# Substitutions in a nanobody designed against a Lysinibacillus DUF2187 family protein

Target, a DUF2187 family protein from Lysinibacillus: MKKSTRVAKEGDIVAFTRSNFSCEGVVITVRSETVMVELQFEYAEMLGLTNNLTVVNHKNYRILRKSSLSLRDRVS

Starting nanobody binder, numbered sequentially along the chain: QVQLVESGGGSVQAGGSLRLSCAASGRVSSRSPMAWFRQAPGKERENVAVIRGSGGSTYYAESVKGRFTISRDNAKNTVYLQMNSLKPEDTAVYYCAALVQVPIDDTPPILRPYWGQGTQVTVSS

Structure prediction before any mutation:
């Protein structure tokens, strides 16, 4: 099984697929079936995505790094 | 690992031309999207042009469409920006960027952004 055994939390770094590439981004919102993920601006600009926010189903990502602190602390 | 080295910047009079080069190191492949961005004094960095994959689609900012051409030479692992009909408004530091697949432990490669150090372009009236 290649997927994480838990649902991601805000601030986690997750990997998921867009445009046939494995991309990474930061979880900013957790919903019952999905997470909202923020990508670095380069991904949206260079892959032709609408913006740097994307929604990923819980079964379609894996956690690369778990947040040990609040999202604010990780981003600073 | 990954290095992007820009060259070809300089000073030119309005109406002139310059050709920028971005030489990429090893891990950058023909599948890696590459782009030029620029930052003028007092402005935010903006995307100028993108080339996606080997011979893939291109994108141009509206302000440069018809004047600038992005191209790629896979044999030299180099991306170019041909800038024609230059205007004073094109004055900026130009940056090369690439999205490169890199391995992380035992996982499939992850696409990550890399930047060059920039090259100055100055267009005088």
């Amino acid at each position: 099984m290649k997927k994480s055994t838990r649902v991601a939390k805000e601030g986690d770094i997750v990997a998921f697929t867009r445009s046939n590439f494995s991309c990474e981004g930061v979880v900013i919102t957790v919903r019952s079936e999905t997470v909202m993920v923020e990508l670095q601006f380069e991904y949206a600009e260079m892959l032709g995505l609408t913006n740097n926010l994307t929604v990923v189903n819980h079964k379609n990502y894996r956690i690369l790094r778990k947040s040990s602190l609040s999202l604010r602390d990780r981003v600073s | 690992q990954v290095q992007l080295v820009e060259s070809g910047g300089g000073s030119v009079q309005a109406g002139g031309s310059l050709r920028l080069s971005c030489a990429a190191s090893g891990r950058v492949s023909s599948r890696s999207p590459m782009a030029w961005f620029r930052q003028a004094p007092g402005k935010e960095r903006e995307n100028v042009a993108v080339i996606r994959g080997s011979g893939g689609s291109t994108y141009y900012a509206e302000s440069v469409k018809g004047r600038f051409t992005i191209s790629r030479d896979n044999a030299k692992n180099t991306v170019y920006l041909q800038m024609n009909s230059l205007k004073p408004e094109d004055t900026a530091v130009y940056y090369c960027a690439a999205l490169v697949q890199v391995p992380i432990d035992d996982t499939p490669p992850i696409l990550r952004p890399y930047w060059g150090q920039g090259t100055q372009v100055t267009v005088s009236s």

All structures and outcomes described here are predictions from a structural model, and none was measured.

## 1. L99V + R112Q

Upon L99V + R112Q in the binder's CDR3, the complex was predicted to form far less readily than with the starting design, which remained the running best. L99 had rested against target Y43, M46 and L47, and R112 had formed a salt bridge with target E24. The variant could not be placed reliably; either a shorter hydrophobic reach or the lost charge could have been responsible.

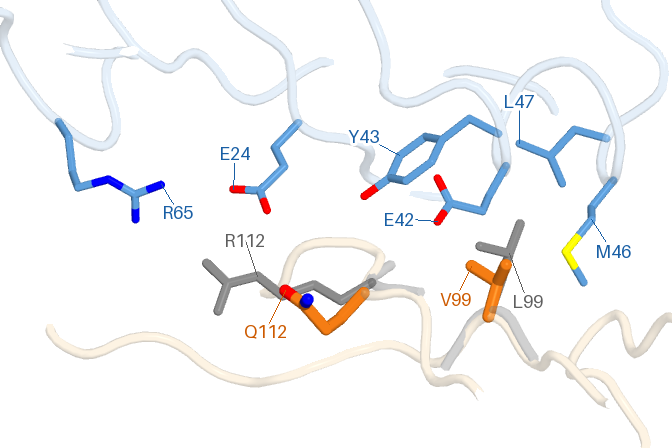
L99V + R112Q laid onto the earlier pose, with old side chains gray, new ones orange and target residues, including E24, Y43, M46 and L47, blue. Throughout, dashed lines are the polar contacts of just the one model drawn; the discussion ignores those that don't recur across predictions.

## 2. R52K + T107Y + L111I

R52K + T107Y + L111I was classified as affinity-enhancing in the prediction and became the running best. In CDR2, K52 traded a hydrogen bond to the target M46 backbone for contact with L47. In CDR3, Y107 kept threonine's contact with target R62, reached L64 and hydrogen-bonded to the I63 backbone. I111 retained leucine's contacts and added target C23. The broader coverage plausibly helped, although no substitution was isolated.

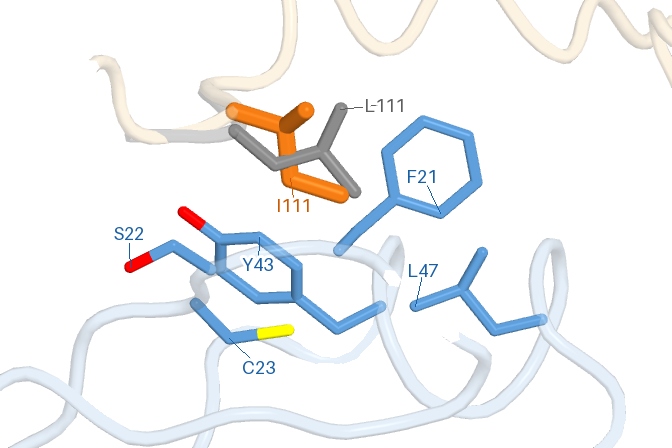
L111I beside target F21, S22, C23, Y43 and L47.

## 3. R31K + P33L + L99Y

R31K + P33L + L99Y was computed to be strongly unfavorable, and no dependable binding mode emerged. In CDR1, P33 had lain against target F21, which R31 only grazed. Leucine may have disturbed that fit, or tyrosine may have crowded the space binder L99 had filled beside target Y43, M46 and L47.

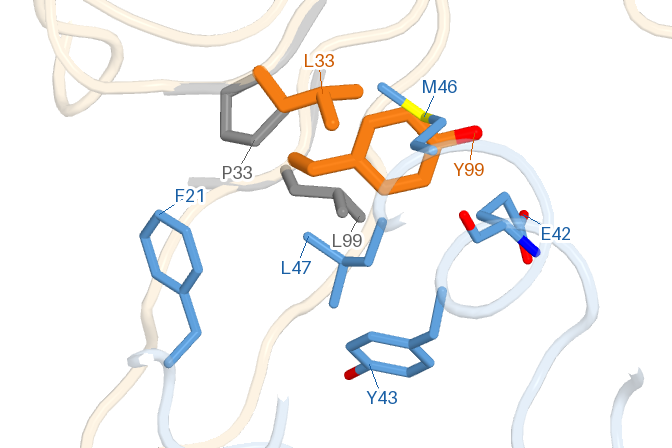
L99Y + P33L laid onto the earlier pose, near target F21, Y43, M46 and L47.

## 4. M34F + A97Y + L99W + I110N

The binder bearing M34F + A97Y + L99W + I110N was predicted to stick far worse than the running best, and its placement was uncertain. Binder M34, A97 and L99 all lay near target M46, so three aromatic replacements may have overfilled the region. I110N also made polar a side chain that had leaned on target S22 and E24.

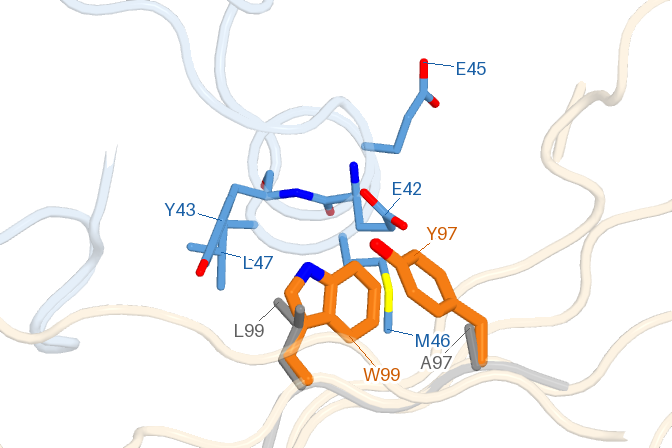
L99W + A97Y laid onto the earlier pose, near target Y43, M46 and L47.

## 5. R31L + V50L + Y107T

In silico, R31L + V50L + Y107T lowered affinity sharply. Binder L31 still brushed target F21, and L50 still met M46. T107, however, only grazed target R62 and lost the tyrosine's contacts with I63 and L64, while binder K52 left target L47. These losses suggested a contribution from the tyrosine, though V50L could also have altered the fit.

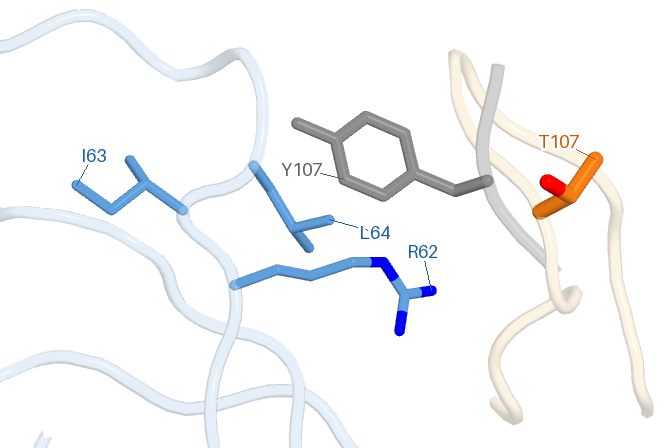
Y107T beside target R62, I63 and L64.

## 6. I111L + P113L

Upon I111L + P113L, the modelled complex formed more readily, and the variant became the running best. The substituted residues themselves lost contact: L111 gave up target C23 and L47, and L113 only skimmed Q40, E42 and Y43, where proline had sat closely. Binder K52 also lost packing against target L47. In the framework, however, binder F37 shifted from target F41 and E45 to E42, and binder R45 gained a salt bridge with E42. The benefit may therefore have been indirect.

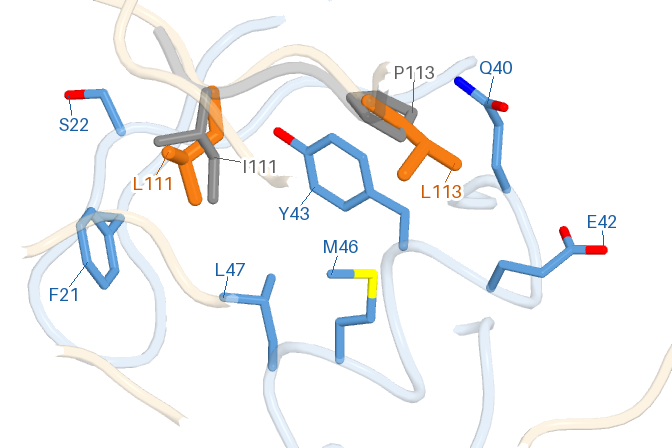
I111L + P113L beside target F21, S22, Q40, E42 and Y43.

## 7. K52R + D106S

K52R + D106S was classified as strongly affinity-reducing by the model, which found no reliable pose. Binder K52 had hydrogen-bonded to the target L47 backbone, and D106 had made no stable contact. Since arginine had occupied position 52 in the starting design, the contacts did not explain so large a loss.

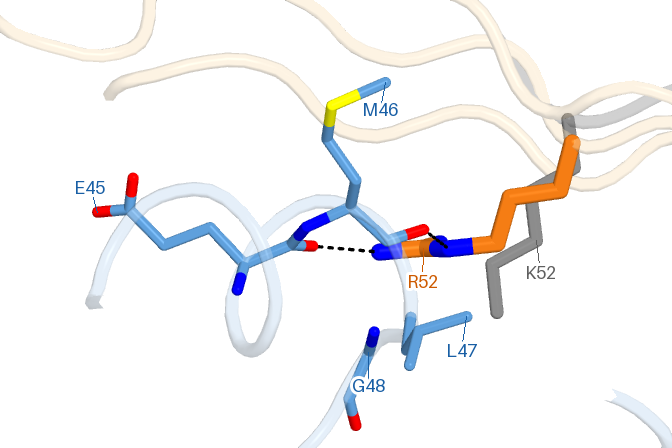
K52R beside target E45, M46, L47 and G48.

## 8. M34S + P108F + L111I

M34S + P108F + L111I had essentially no predicted effect, and the running best was retained. S34, like methionine, only brushed target M46. F108 spread over target A15, R62 and L64, and I111 regained C23. Binder P33 reached target M46, and D105 paired with target R62. Against this, binder V50 left target M46 and K52 lost its hydrogen bond, so gains and losses may have cancelled.

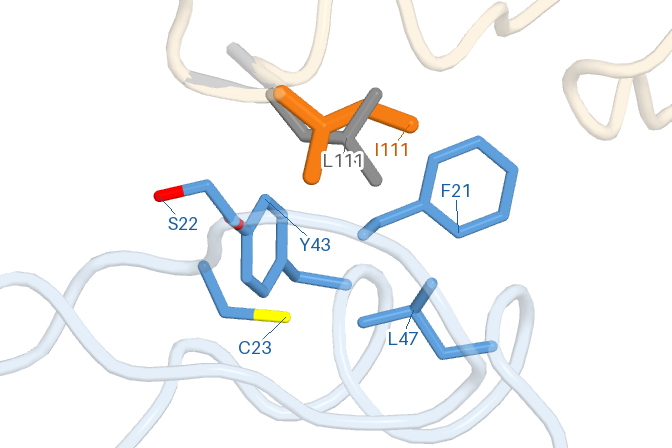
L111I near target F21, S22, C23 and Y43.

## 9. A35L + L111Q + R112F

With A35L + L111Q + R112F, the binder was expected to stick far worse than the running best and could not be positioned with confidence. Each substitution carried a plausible cost. L35 added bulk against target M46, Q111 put a polar group where leucine had met target F21 and Y43, and F112 could not form the salt bridge with target E24.

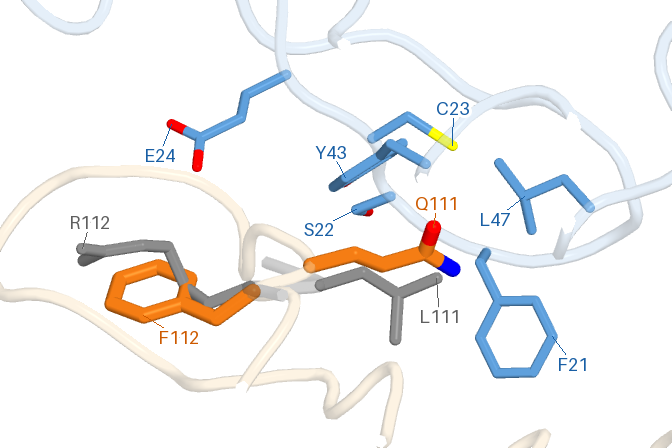
L111Q + R112F laid onto the earlier pose, near target F21, E24 and Y43.

## 10. D106I + Y107I + L111S

In silico, D106I + Y107I + L111S lowered affinity. I106 newly engaged target R62 and L64, but I107 lost R62. S111 kept the main-chain hydrogen bonds to target S22 and Y43 and added another to S22, yet lost leucine's packing against F21 and Y43. Binder K52, Q101 and I110 also lost contacts, while L113 settled closer. The added hydrogen bond apparently did not make up for these losses.

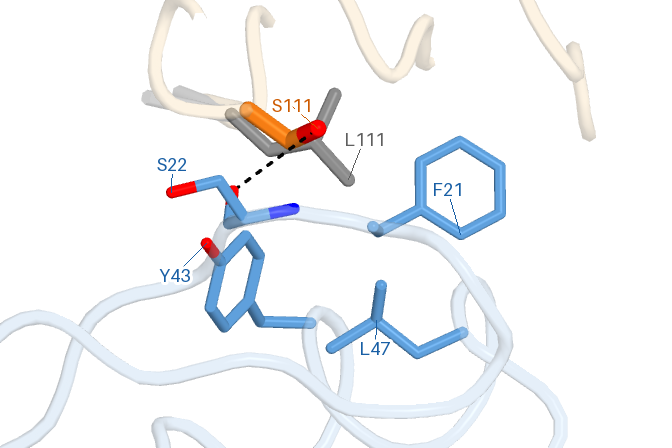
L111S beside target F21, S22, Y43 and L47.

## 11. V50L + Y107E + L113V

Upon V50L + Y107E + L113V, the complex was predicted to form far less readily, with no trustworthy pose. Binder V50 had touched target M46, Y107 had rested on target R62, and L113 had made only glancing contacts. Glutamate might have been expected to suit R62, but any such pairing did not rescue the combination. As in variant 5, the effects of V50L and of losing the tyrosine were inseparable.

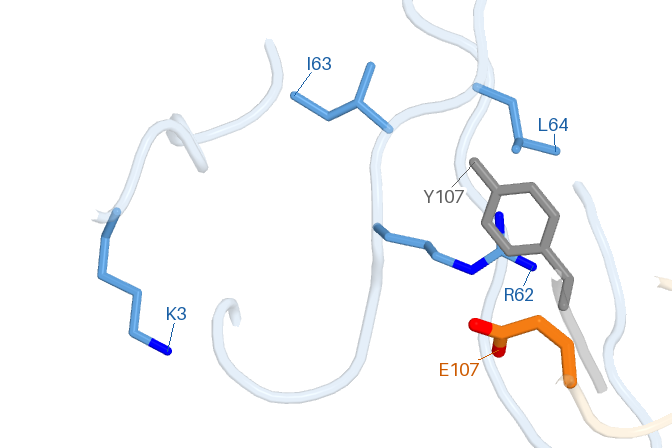
Y107E near target K3, R62, I63 and L64.

## 12. L99I + Y107G + L111Y + L113A

L99I + Y107G + L111Y + L113A was classified as strongly affinity-reducing in the prediction, and its binding mode was unresolved. The substitutions reshaped the binder leucines facing target M46 and F21, removed the ring lying on target R62 and trimmed the lightly engaged L113. Poorer shape matching was a likely, but unisolated, cause.

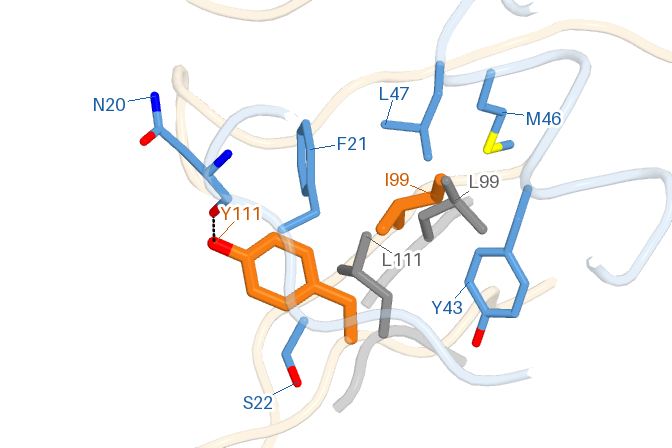
L111Y + L99I beside target F21, Y43, M46 and L47.

## 13. L99V + Y107D

L99V + Y107D was computed to be strongly unfavorable, again without a reliable pose. Aspartate replaced the ring against target R62, and valine shortened the side chain facing target Y43, M46 and L47. Valine, isoleucine, tyrosine and tryptophan at binder position 99 had all accompanied loss of the pose, suggesting a need for leucine's shape, although none was tested alone.

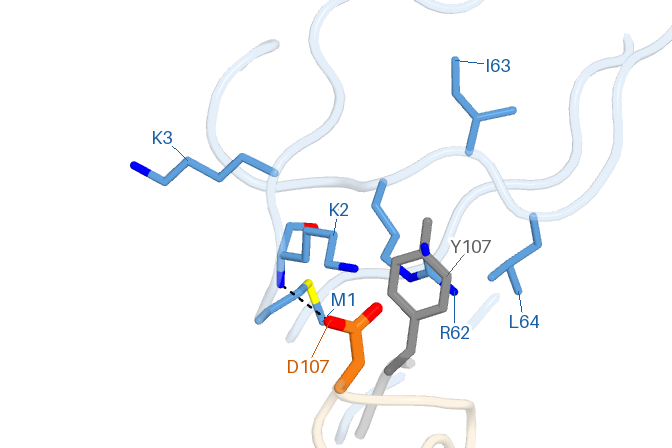
Y107D near target K2, K3, R62 and L64.

## 14. V28I + M34S + K52R + P108S

The binder bearing V28I + M34S + K52R + P108S was predicted to stick better than the running best and replaced it. Position 28 still made no stable contact, and S34 only brushed target M46. R52 exchanged lysine's hydrogen bond to target L47 for bonds to the E45 and M46 backbone, while resting against L47. Position 108, formerly grazing target S22, hydrogen-bonded through its backbone to R62, which proline's missing amide hydrogen or rigid ring may have prevented.

Binder P33 reached target M46 and D105 formed a salt bridge with target R62, as in variant 8, which also carried M34S and replaced P108. The contrast with variant 7 suggested that the value of R52 depended on the accompanying substitutions.

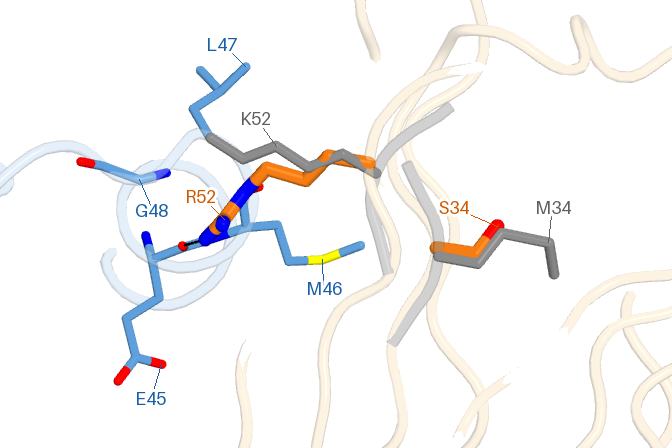
K52R + M34S near target E45, M46, L47 and G48.

## 15. R31T + Y107T + P109G

In silico, R31T + Y107T + P109G reduced affinity. T31 remained marginal at target F21. G109 gained a backbone hydrogen bond to target S22, and binder I110 reached target A15 and C23. However, T107 lost target R62, binder S108 lost its bond to the same residue, and binder Q101 left target F21. The looser hold on R62 may have outweighed the gains.

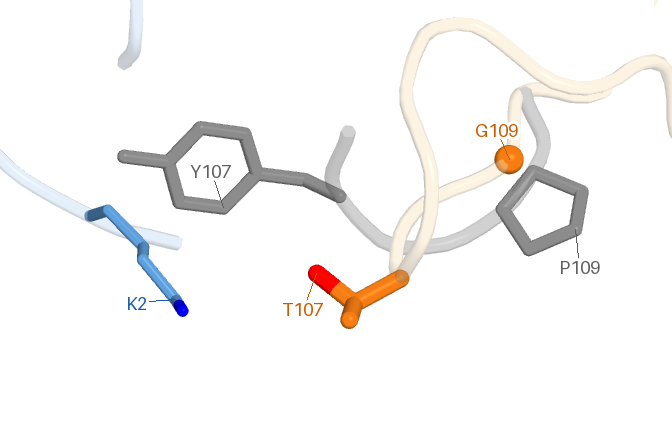
Y107T + P109G with target K2, the old binder laid onto the new pose.

## 16. S32T + L111R

Upon S32T + L111R, the modelled complex formed far less readily and had no well-defined arrangement. Binder S32 and L111 had both contacted target F21, and L111 had also met Y43. A long, charged arginine probably suited this aromatic surface poorly, though the added methyl group of T32 may have contributed.

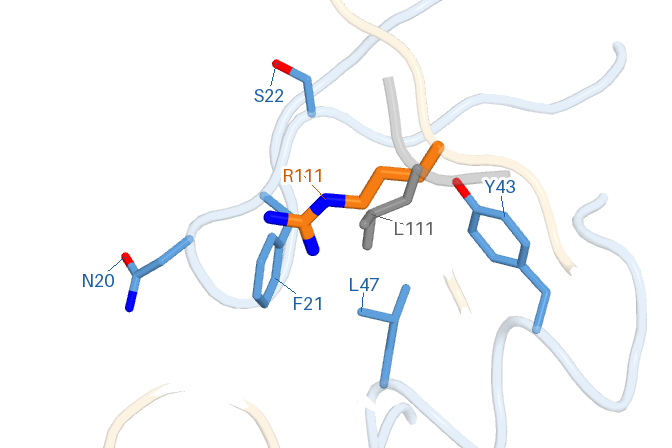
L111R laid onto the earlier pose, near target F21, S22, Y43 and L47.

## 17. D105T + Y107W + P109E + L111G

D105T + Y107W + P109E + L111G was classified as strongly affinity-reducing in the prediction. At target R62, T105 lost the salt bridge, W107 made only slight contact and binder S108 lost its hydrogen bond. E109 gained a backbone bond to target S22. G111 kept its main-chain bonds but had no side chain to set against target F21 and Y43. As in variant 10, those bonds appeared insufficient by themselves.

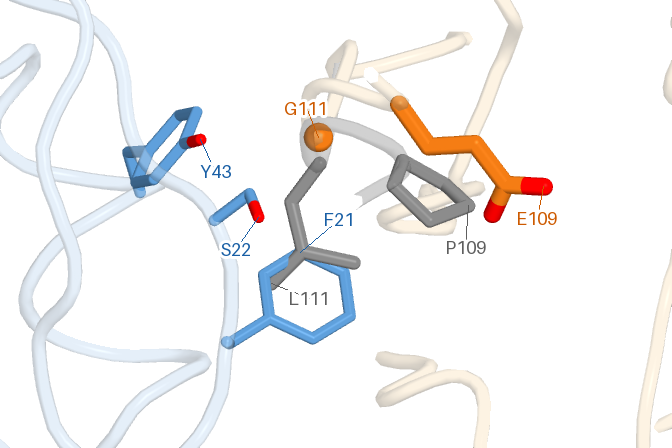
L111G + P109E beside target F21, S22 and Y43, the old binder laid onto the new pose.

## 18. A98K + Q101F + I110F + R112L

A98K + Q101F + I110F + R112L was computed to be strongly unfavorable and yielded no credible pose. K98 introduced charge near target M46. Phenylalanines replaced binder Q101, which had touched target F21, and I110, which had covered target S22, E24 and L64. L112 removed the charge paired with target E24. Crowding or the lost salt bridge could have explained the result.

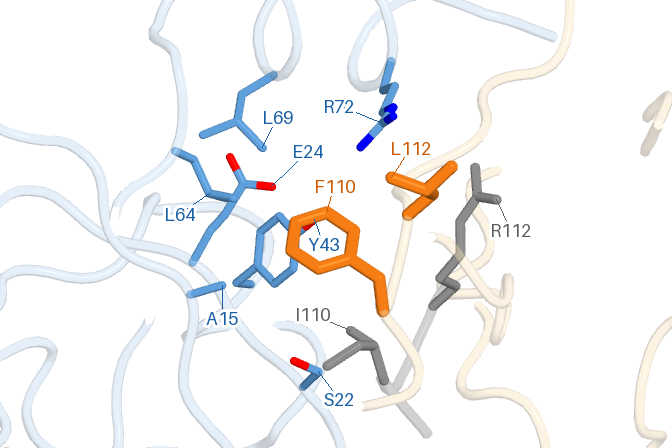
I110F + R112L near target A15, S22, E24 and L64.

## 19. A35F + R52V + Y107R + I110P

The binder bearing A35F + R52V + Y107R + I110P was predicted to stick far worse than the running best and could not be placed reliably. F35 added bulk at target M46, and V52 could not reproduce arginine's bonds to the target backbone. R107 brought like charge toward target R62, while P110 may have distorted CDR3 alongside target S22 and E24.

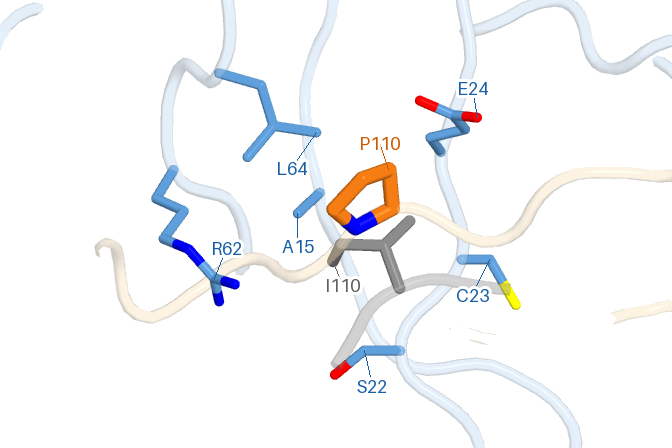
I110P laid onto the earlier pose, near target S22, C23, E24 and L64.

## Final design and target preferences

The best design overall was variant 14: QVQLVESGGGSVQAGGSLRLSCAASGRISSRSPSAWFRQAPGKERENVAVIRGSGGSTYYAESVKGRFTISRDNAKNTVYLQMNSLKPEDTAVYYCAALVQVPIDDYSPILRLYWGQGTQVTVSS

It differed from the start by V28I + M34S + T107Y + P108S + P113L, positions 52 and 111 having returned to their original residues. It was predicted to bind far better than the start, with a confidently modelled interface.

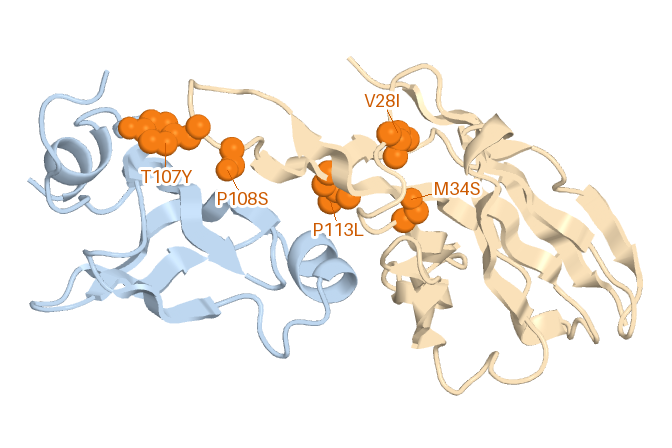
The final complex, with the target pale blue, the binder pale orange and side chains differing from the start as orange spheres.

Because substitutions always came in groups, preferences at single positions were inferred. Around target Y43, M46 and L47, the predictions favored close hydrophobic packing: leucine at binder position 99, supported by F37 and the compact P33, A35, V50 and A97. Against target F21 and Y43, they favored leucine or isoleucine at binder position 111, with its backbone bonded to target S22 and Y43 and with binder I110 alongside.

Among polar contacts, the predictions favored binder R112 opposite target E24, binder R45 opposite target E42, and arginine or lysine at binder position 52, near the end of the target helix. Target R62 was best served by binder Y107 together with the D105 salt bridge and the S108 backbone.

The predictions disfavored replacing binder L99, Y107, I110 or R112, enlarging the small binder residues around target M46, and placing polar, aromatic or very small residues at binder position 111.